Substitutions in an antibody against a Streptomyces DUF7683 protein

The antibody covers a patch of beta strands and adjoining loops on its target, a DUF7683 domain-containing protein from Streptomyces. Acidic side chains are plentiful on this surface, interspersed with aromatic, aliphatic and basic ones.

The target sequence, which may be one domain of the protein: MSCLITSYRIDSDFPDGETDVSDLDVRVLADLIGVPTDRLVDVYRLEERHTAVLGPLTGIEFDLGTREYFLEAVAD

The starting antibody Fv: VH: EVKLVESGGGLVKPGGSLKLSCAASGFTLAFRLMSWVRQTADKRLEWVASINREGKIYYSGSVKGRFTISRDIARNILYLQMSSLRSEDTAMYYCARFGALKNQRSYWGQGTLVTVSA VL: DVVVTQTPLSLPVSLGDQASISCRSSQSLVDDDGNIMLEWYLQKPGQSPKLLIYKASNRASGVPDRFSGSGSGTDFTLKISRVEAEDLGVYYCFQLLQYPFTFGGGTKLEIK

Structure prediction before any mutation:
Amino acid sequence: MSCLITSYRIDSDFPDGETDVSDLDVRVLADLIGVPTDRLVDVYRLEERHTAVLGPLTGIEFDLGTREYFLEAVAD
Amino acid sequence: EVKLVESGGGLVKPGGSLKLSCAASGFTLAFRLMSWVRQTADKRLEWVASINREGKIYYSGSVKGRFTISRDIARNILYLQMSSLRSEDTAMYYCARFGALKNQRSYWGQGTLVTVSA
Amino acid sequence: DVVVTQTPLSLPVSLGDQASISCRSSQSLVDDDGNIMLEWYLQKPGQSPKLLIYKASNRASGVPDRFSGSGSGTDFTLKISRVEAEDLGVYYCFQLLQYPFTFGGGTKLEIK
Repeated sequence: MSCLITSYRIDSDFPDGETDVSDLDVRVLADLIGVPTDRLVDVYRLEERHTAVLGPLTGIEFDLGTREYFLEAVAD
Repeated sequence: EVKLVESGGGLVKPGGSLKLSCAASGFTLAFRLMSWVRQTADKRLEWVASINREGKIYYSGSVKGRFTISRDIARNILYLQMSSLRSEDTAMYYCARFGALKNQRSYWGQGTLVTVSA
Repeated sequence: DVVVTQTPLSLPVSLGDQASISCRSSQSLVDDDGNIMLEWYLQKPGQSPKLLIYKASNRASGVPDRFSGSGSGTDFTLKISRVEAEDLGVYYCFQLLQYPFTFGGGTKLEIK
């Protein structure tokens, strides 16, 4: 399982940052997104309820006022 | 692995039409800018069209009004509908994802050849 | 439109030489956030273009450290510290600051 959190500045077509979160337990990510672990294979927009959990787990300083964040999970 | 595979190229007469497809695997087209780029025989590269993360569409001036970019997110396919083709449109057409970061590369397909000839 | 101009158009070198390719933009490629929206690509014979450098100076994953990009604003340079046979091909700079996105005309690196 390869997982990234990718950031985009609001109004930008290109990402400006990424964090590899593949070390996180995939079950935690799947529960957070609300899908079974075997269906965690898409791109998911992260909202405040997600970033409130992910911030402490990853050390990412989320700023939803200026950026959008996406979890991209790819099954191996 | 990430792959982009173009298809639908061929020989067509001036004024004709073709529809190109780009099948993406290893990532989803959702929330990503996707582009068509063409390369003429002299090796010059020209950006043709893009559809951005929100679905907004941009065309080069050379193809605006003749080409239509679209995508099918559920099937993960990018399209380029080409109409009113001219000899100047003869090129190898690539599907591409731009905007690399350390762990996110740019990706190009192998291309599909479009030849516009009488 | 943003015009990007590459020089030279052809660059014959011996293996082991340093090579330098210039890309000049008709306007600054720095966006409002300070990102430099310039990429360098290599197209080897029979292949599609592959990214070497993003945001003017960052090597893409898997690119050897003999490749380096530099520059700011309108003037950019790609350097190869020791040319190897696998480096042959056509190099392109590419601006993605604003539509229409534009490529430089290419620089053919060839062994003499």

All structures and outcomes here come from computation, and none reflects a measured affinity. Antibody residues are marked HC (heavy chain) or LC (light chain), and unmarked residues belong to the target. Numbering runs sequentially along each chain, without an antibody numbering scheme. Each step modifies the baseline, meaning the best design so far.

Step 1. Pairing HC leucine 101 to glycine with LC methionine 37 to arginine is predicted to impair binding. HC Leu101, in the binding loop CDR-H3, lies against Pro15, Gly17 and Glu18, whereas glycine only grazes Glu18. LC Arg37 in CDR-L1 still meets Phe14, but LC Phe101 loses contact with that ring, and the hydrogen bond from HC Gln104 to Thr6 disappears. Removing the leucine's packing surface is a plausible cause, although the pair cannot be separated here. The starting design remains the baseline.

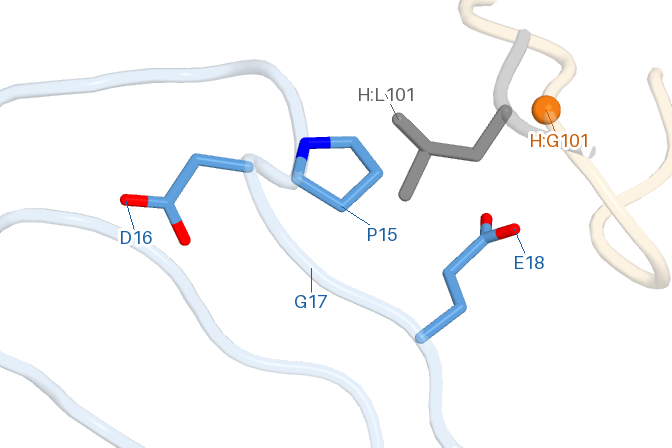
HC leucine 101 to glycine beside Pro15, Asp16, Gly17 and Glu18, with the old side chain gray, the new residue orange and target residues blue. These views use one predicted model apiece and draw its polar contacts as dashes; some don't hold up in repeat predictions, and the text doesn't count them.

Step 2. With HC phenylalanine 27 to asparagine and HC arginine 53 to valine, predicted affinity decreases. HC Arg53 in CDR-H2 rests on Tyr8, hydrogen-bonds to the Ser12 backbone and forms a salt bridge with Glu68. The short, nonpolar valine keeps none of these contacts. That loss probably outweighs a new hydrogen bond from the backbone of HC Asn27, in CDR-H1, to Asp42. Neither substitution is kept.

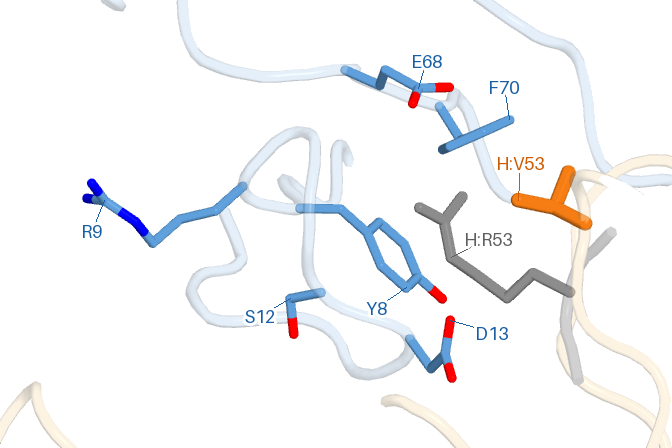
HC arginine 53 to valine, shown with Tyr8, Ser12 and Glu68.

Step 3. Compared with the baseline, HC arginine 53 to aspartate plus HC glutamate 54 to lysine is predicted to reduce affinity sharply. The model cannot place this variant reliably, so its contacts are unknown. In the baseline, HC Arg53 pairs with Glu68, while HC Glu54 sits near the like charges of Asp13 and Glu68. Aspartate could turn the arginine's attraction into repulsion, but that is only a chemical inference. The baseline stands.

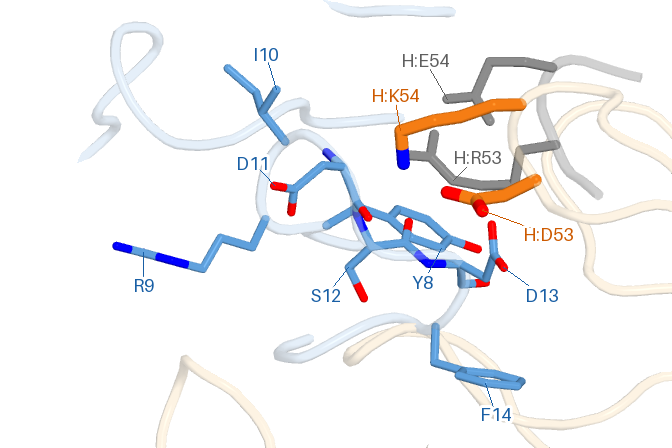
HC arginine 53 to aspartate and HC glutamate 54 to lysine, laid onto the earlier design's pose beside Tyr8 through Phe14.

Step 4. For HC arginine 32 to asparagine with HC arginine 53 to methionine, the computed consequence is much weaker binding. Again there is no trustworthy placement to inspect. The baseline has salt bridges from HC Arg32 in CDR-H1 to Glu72 and from HC Arg53 to Glu68, and neutral replacements can form neither. Removing both charges probably suits this acidic surface poorly. The pair is discarded.

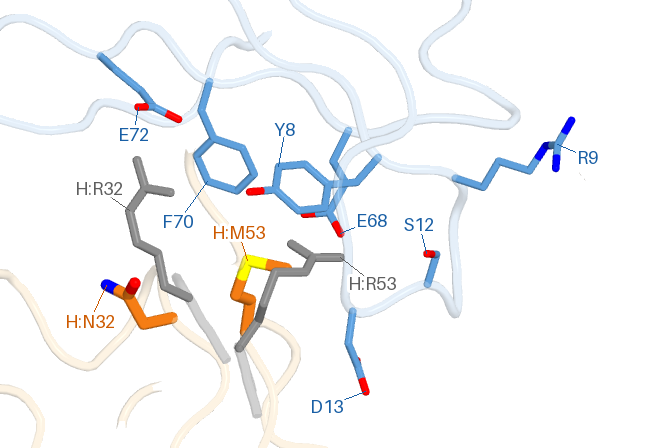
HC arginine 32 to asparagine and HC arginine 53 to methionine, with Tyr8, Glu68, Phe70 and Glu72.

Step 5. Combining HC glutamate 54 to lysine with HC glutamine 104 to leucine is expected to improve binding. HC Lys54 replaces an acid lying close to Asp13 and Glu68, and forms a salt bridge with the latter. In CDR-H3, HC Leu104 trades glutamine's Leu4 contact and Thr6 hydrogen bond for packing against Thr6 and Pro15. Better charge matching and nonpolar packing may each contribute, and the result suggests that the lysine was not the main problem in step 3. Both substitutions enter the baseline.

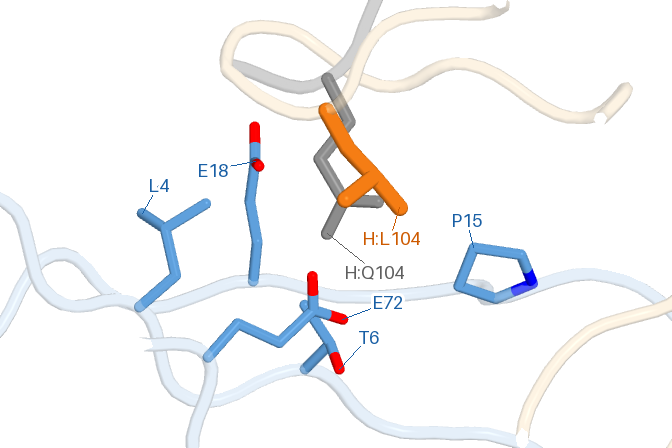
HC glutamine 104 to leucine among Leu4, Thr6 and Pro15.

Step 6. The variant carrying HC threonine 28 to serine and HC alanine 30 to arginine gains predicted affinity. Both positions lie in CDR-H1. HC Ala30 has no consistent partner, but the longer, positive arginine reaches Asp42 to form a salt bridge. HC Ser28 keeps threonine's hydrogen bond to Asp42 and also nestles against it. Elsewhere, the HC Gly26 backbone bonds to that of Ala75, and CDR-H3 adds hydrogen bonding to Glu18. Fuller engagement of Asp42 is a likely contributor, and both substitutions are carried forward.

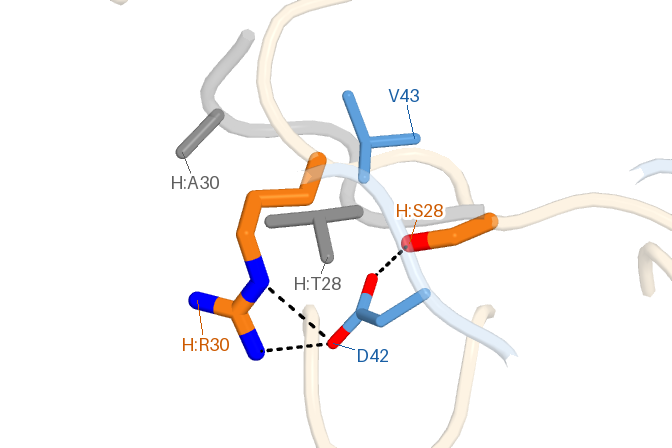
HC threonine 28 to serine and HC alanine 30 to arginine beside Asp42 and Val43.

Step 7. Relative to this baseline, HC asparagine 103 to lysine with LC leucine 96 to threonine is predicted to preserve affinity. HC Lys103 in CDR-H3 gains a salt bridge to Asp20 and keeps its backbone hydrogen bond to Glu18, but gives up asparagine's side-chain bond there. LC Thr96 in CDR-L3 touches Phe14, as leucine does. The gains and losses may simply balance, and the baseline is unchanged.

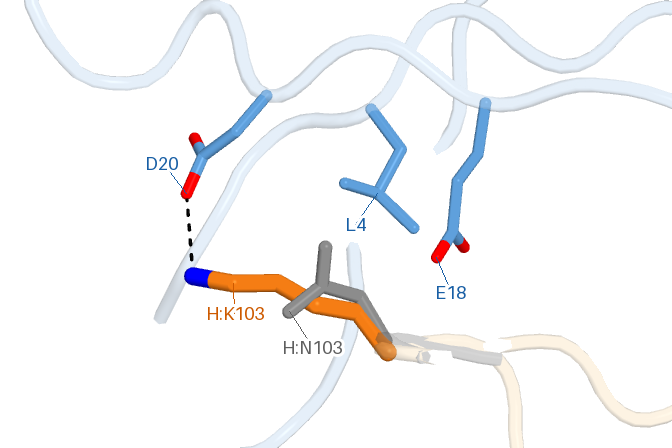
HC asparagine 103 to lysine with Leu4, Glu18 and Asp20.

Step 8. When the substitutions are HC leucine 29 to isoleucine and HC asparagine 103 to lysine, modelled binding holds. Neither side chain at HC position 29, in CDR-H1, makes lasting contact with the target. The lysine again exchanges a Glu18 hydrogen bond for the Asp20 salt bridge. A new ion pair need not bring a net gain, since charged groups must shed some water to meet. Neither change is adopted.

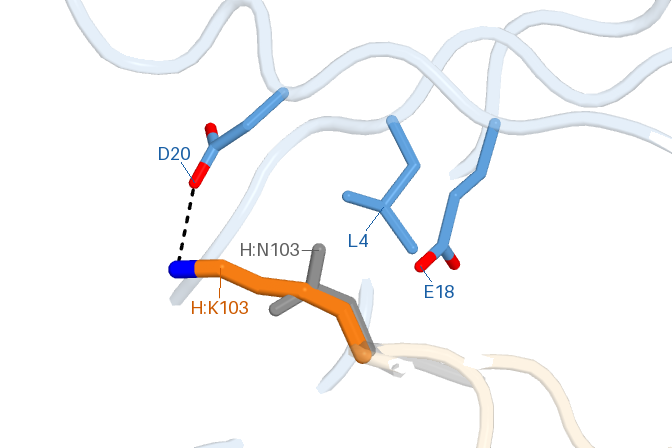
HC asparagine 103 to lysine in this variant, near Leu4, Glu18 and Asp20.

Step 9. Together, HC phenylalanine 31 to leucine and LC tyrosine 99 to methionine impair predicted binding. HC Leu31 in CDR-H1 retains the contacts with Val43 and Phe70 and even adds Tyr8. In CDR-L3, however, methionine lacks the hydroxyl with which LC Tyr99 can hydrogen-bond to Asp13. HC Ser28 also lets go of Asp42, and HC Lys54 loses its bridge to Glu68. These polar losses may explain the decline, though either substitution could be responsible. Both are dropped.

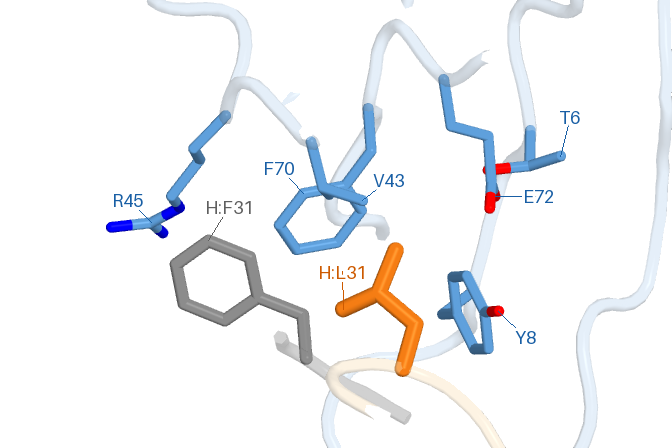
HC phenylalanine 31 to leucine among Tyr8, Val43 and Phe70.

Step 10. With HC lysine 102 to aspartate and HC leucine 104 to valine, computed affinity falls. Both original residues hydrogen-bond to Glu18 through their backbones, and HC Leu104 also touches Leu4, Thr6 and Pro15. Neither replacement stays in contact. HC Leu101 shifts from Gly17 and Glu18 toward Asp16, suggesting a rearranged CDR-H3. New salt bridges from HC Arg97 to Glu72 and HC Arg105 to Glu18 apparently fail to compensate, and the baseline is retained.

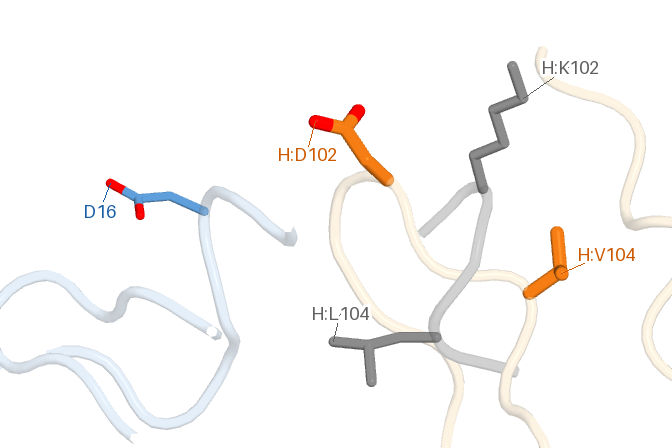
HC lysine 102 to aspartate and HC leucine 104 to valine near Asp16, with the old binder laid onto the new pose.

Step 11. Against the baseline, HC arginine 30 to threonine plus HC glycine 99 to alanine is predicted to reduce affinity greatly. Threonine forfeits the Asp42 salt bridge and only brushes Val43, while HC Lys54 loses a hydrogen bond to the Ile10 backbone. HC Ala99 in CDR-H3 now presses against Phe14. Its added methyl might crowd the loop or restrict its shape, but the contacts do not fully explain so large a drop. Neither substitution is kept.

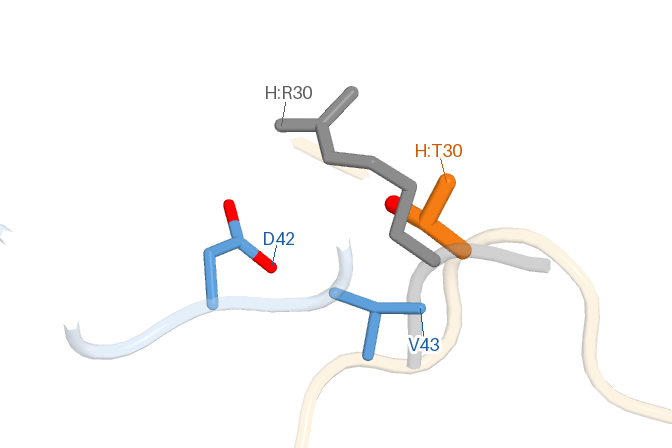
HC arginine 30 to threonine beside Asp42 and Val43.

Step 12. In the case of HC serine 28 to histidine with HC asparagine 103 to tyrosine, modelled binding worsens. HC His28 touches Asp42 and Val43 but hydrogen-bonds to the Val41 backbone instead of Asp42. HC Tyr103 extends to Asp20, while losing the side-chain hydrogen bond to Glu18. Extra ring surface seems a poor exchange for direct bonds to these acids. The baseline stays.

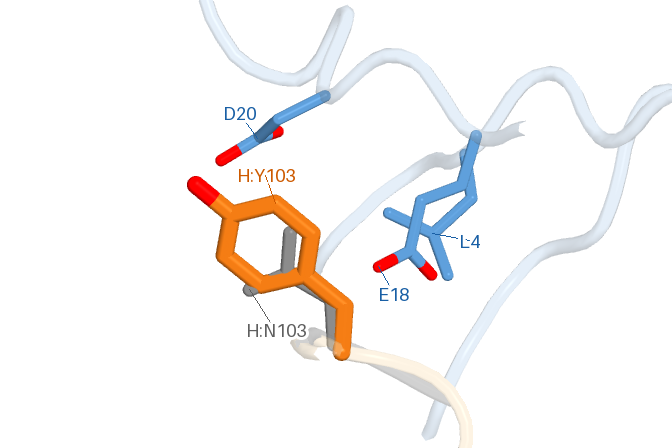
HC asparagine 103 to tyrosine with Leu4, Glu18 and Asp20.

Step 13. Joining HC asparagine 103 to lysine with LC aspartate 33 to glycine is predicted to improve binding. The lysine again bridges to Asp20. LC Asp33 in CDR-L1 pairs with Arg9 but also lies near the negative Asp16. Glycine removes that like-charge encounter, and LC Asp31 takes over the Arg9 salt bridge. Because the lysine brings no net gain in steps 7 and 8, the glycine probably matters, alone or in combination with it. Both substitutions join the baseline.

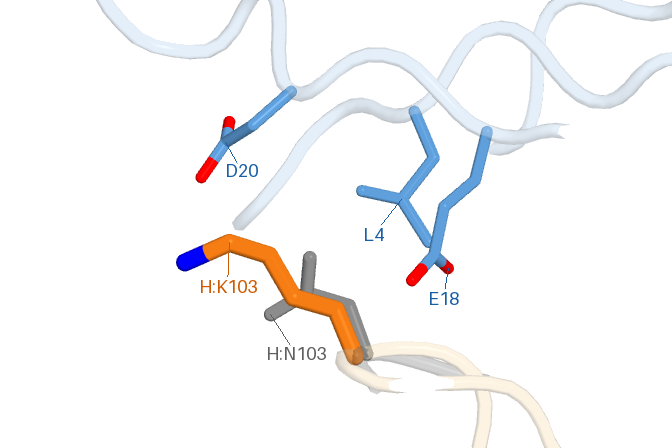
HC asparagine 103 to lysine, drawn against Leu4, Glu18 and Asp20.

Step 14. The variant with LC methionine 37 to arginine and LC leucine 96 to threonine maintains its predicted affinity. Both new side chains still touch Phe14, presumably through their nonpolar portions, although HC Leu33 and HC Phe98 lose contact with it. This tolerance of LC Arg37 points toward the loss of HC Leu101 as the trouble in step 1, though the backgrounds differ. The pair is not adopted.

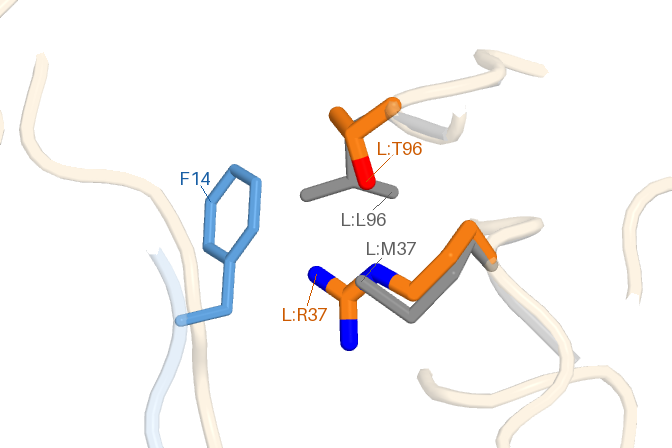
LC methionine 37 to arginine and LC leucine 96 to threonine around Phe14.

Step 15. Compared with the baseline, HC phenylalanine 31 to tyrosine plus LC aspartate 32 to serine is expected to leave affinity about the same. Tyrosine preserves the aromatic packing against Val43 and Phe70 and also reaches Arg45. LC Ser32 in CDR-L1 hydrogen-bonds to Arg9, which the aspartate hardly contacts. These additions may be too exposed to contribute much, and the baseline is unchanged.

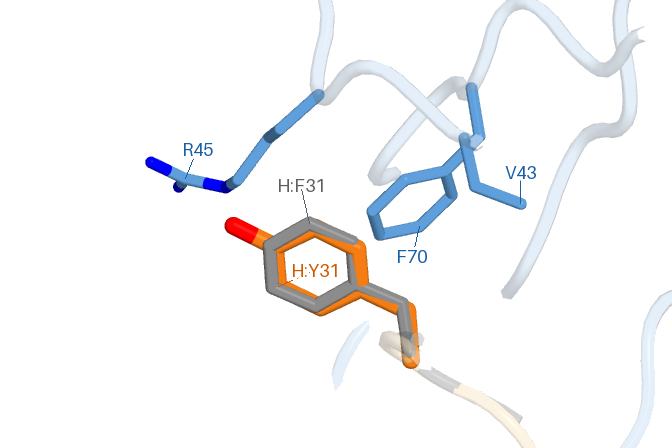
HC phenylalanine 31 to tyrosine among Val43, Arg45 and Phe70.

Step 16. For HC arginine 53 to asparagine with HC lysine 103 to histidine, computed binding holds. These positions lose their salt bridges to Glu68 and Asp20, and arginine's bonds to the Arg9 and Ile10 backbones go too. Yet HC Asn53 keeps the Tyr8 contact and Ser12 backbone bond that valine loses in step 2, and adds packing against Asp13. HC His103 still holds Leu4 and Glu18. With HC Lys54 now pairing with Glu68, a charge at HC position 53 may be dispensable. Neither substitution is carried forward.

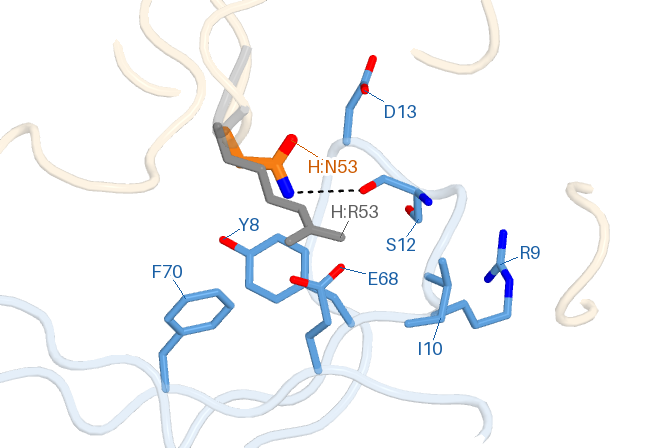
HC arginine 53 to asparagine with Tyr8, Ser12, Asp13 and Glu68.

The best design overall comes from step 13 and is predicted, with a confidently modelled interface, to bind far better than the start. It carries HC threonine 28 to serine, HC alanine 30 to arginine, HC glutamate 54 to lysine, HC asparagine 103 to lysine, HC glutamine 104 to leucine and LC aspartate 33 to glycine.

Its sequence: VH: EVKLVESGGGLVKPGGSLKLSCAASGFSLRFRLMSWVRQTADKRLEWVASINRKGKIYYSGSVKGRFTISRDIARNILYLQMSSLRSEDTAMYYCARFGALKKLRSYWGQGTLVTVSA VL: DVVVTQTPLSLPVSLGDQASISCRSSQSLVDDGGNIMLEWYLQKPGQSPKLLIYKASNRASGVPDRFSGSGSGTDFTLKISRVEAEDLGVYYCFQLLQYPFTFGGGTKLEIK

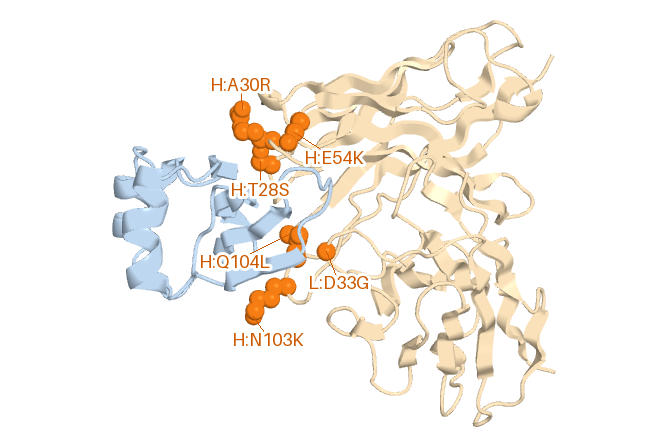
The whole final complex, with the target pale blue, the antibody pale orange and side chains that differ from the start as orange spheres.

The predictions favor a binder that meets this target's acids with positive side chains: HC Arg30 at Asp42, HC Arg32 at Glu72 and HC Lys54 at Glu68. They also favor a small hydroxyl side chain at HC position 28, and arginine or asparagine at HC position 53 to engage Tyr8 and the Ser12 backbone. HC Asn52 and LC Tyr99 supply hydrogen bonds to Asp13, while the bridge from HC Lys103 to Asp20 appears optional.

For packing, the favored designs place an aromatic ring at HC position 31 against Val43 and Phe70, and leucines at HC positions 101 and 104 around Pro15, with the CDR-H3 backbone bonded to Glu18. The LC residues at positions 37 and 96, beside Phe14, allow some variety. Because substitutions come in pairs, advice on single positions remains an inference. With that caution, the predictions argue against acids near Glu68 or Asp16, bulky rings at HC positions 28 and 103 together, enlarging HC Gly99 while removing HC Arg30, and changes that pull CDR-H3 away from Glu18.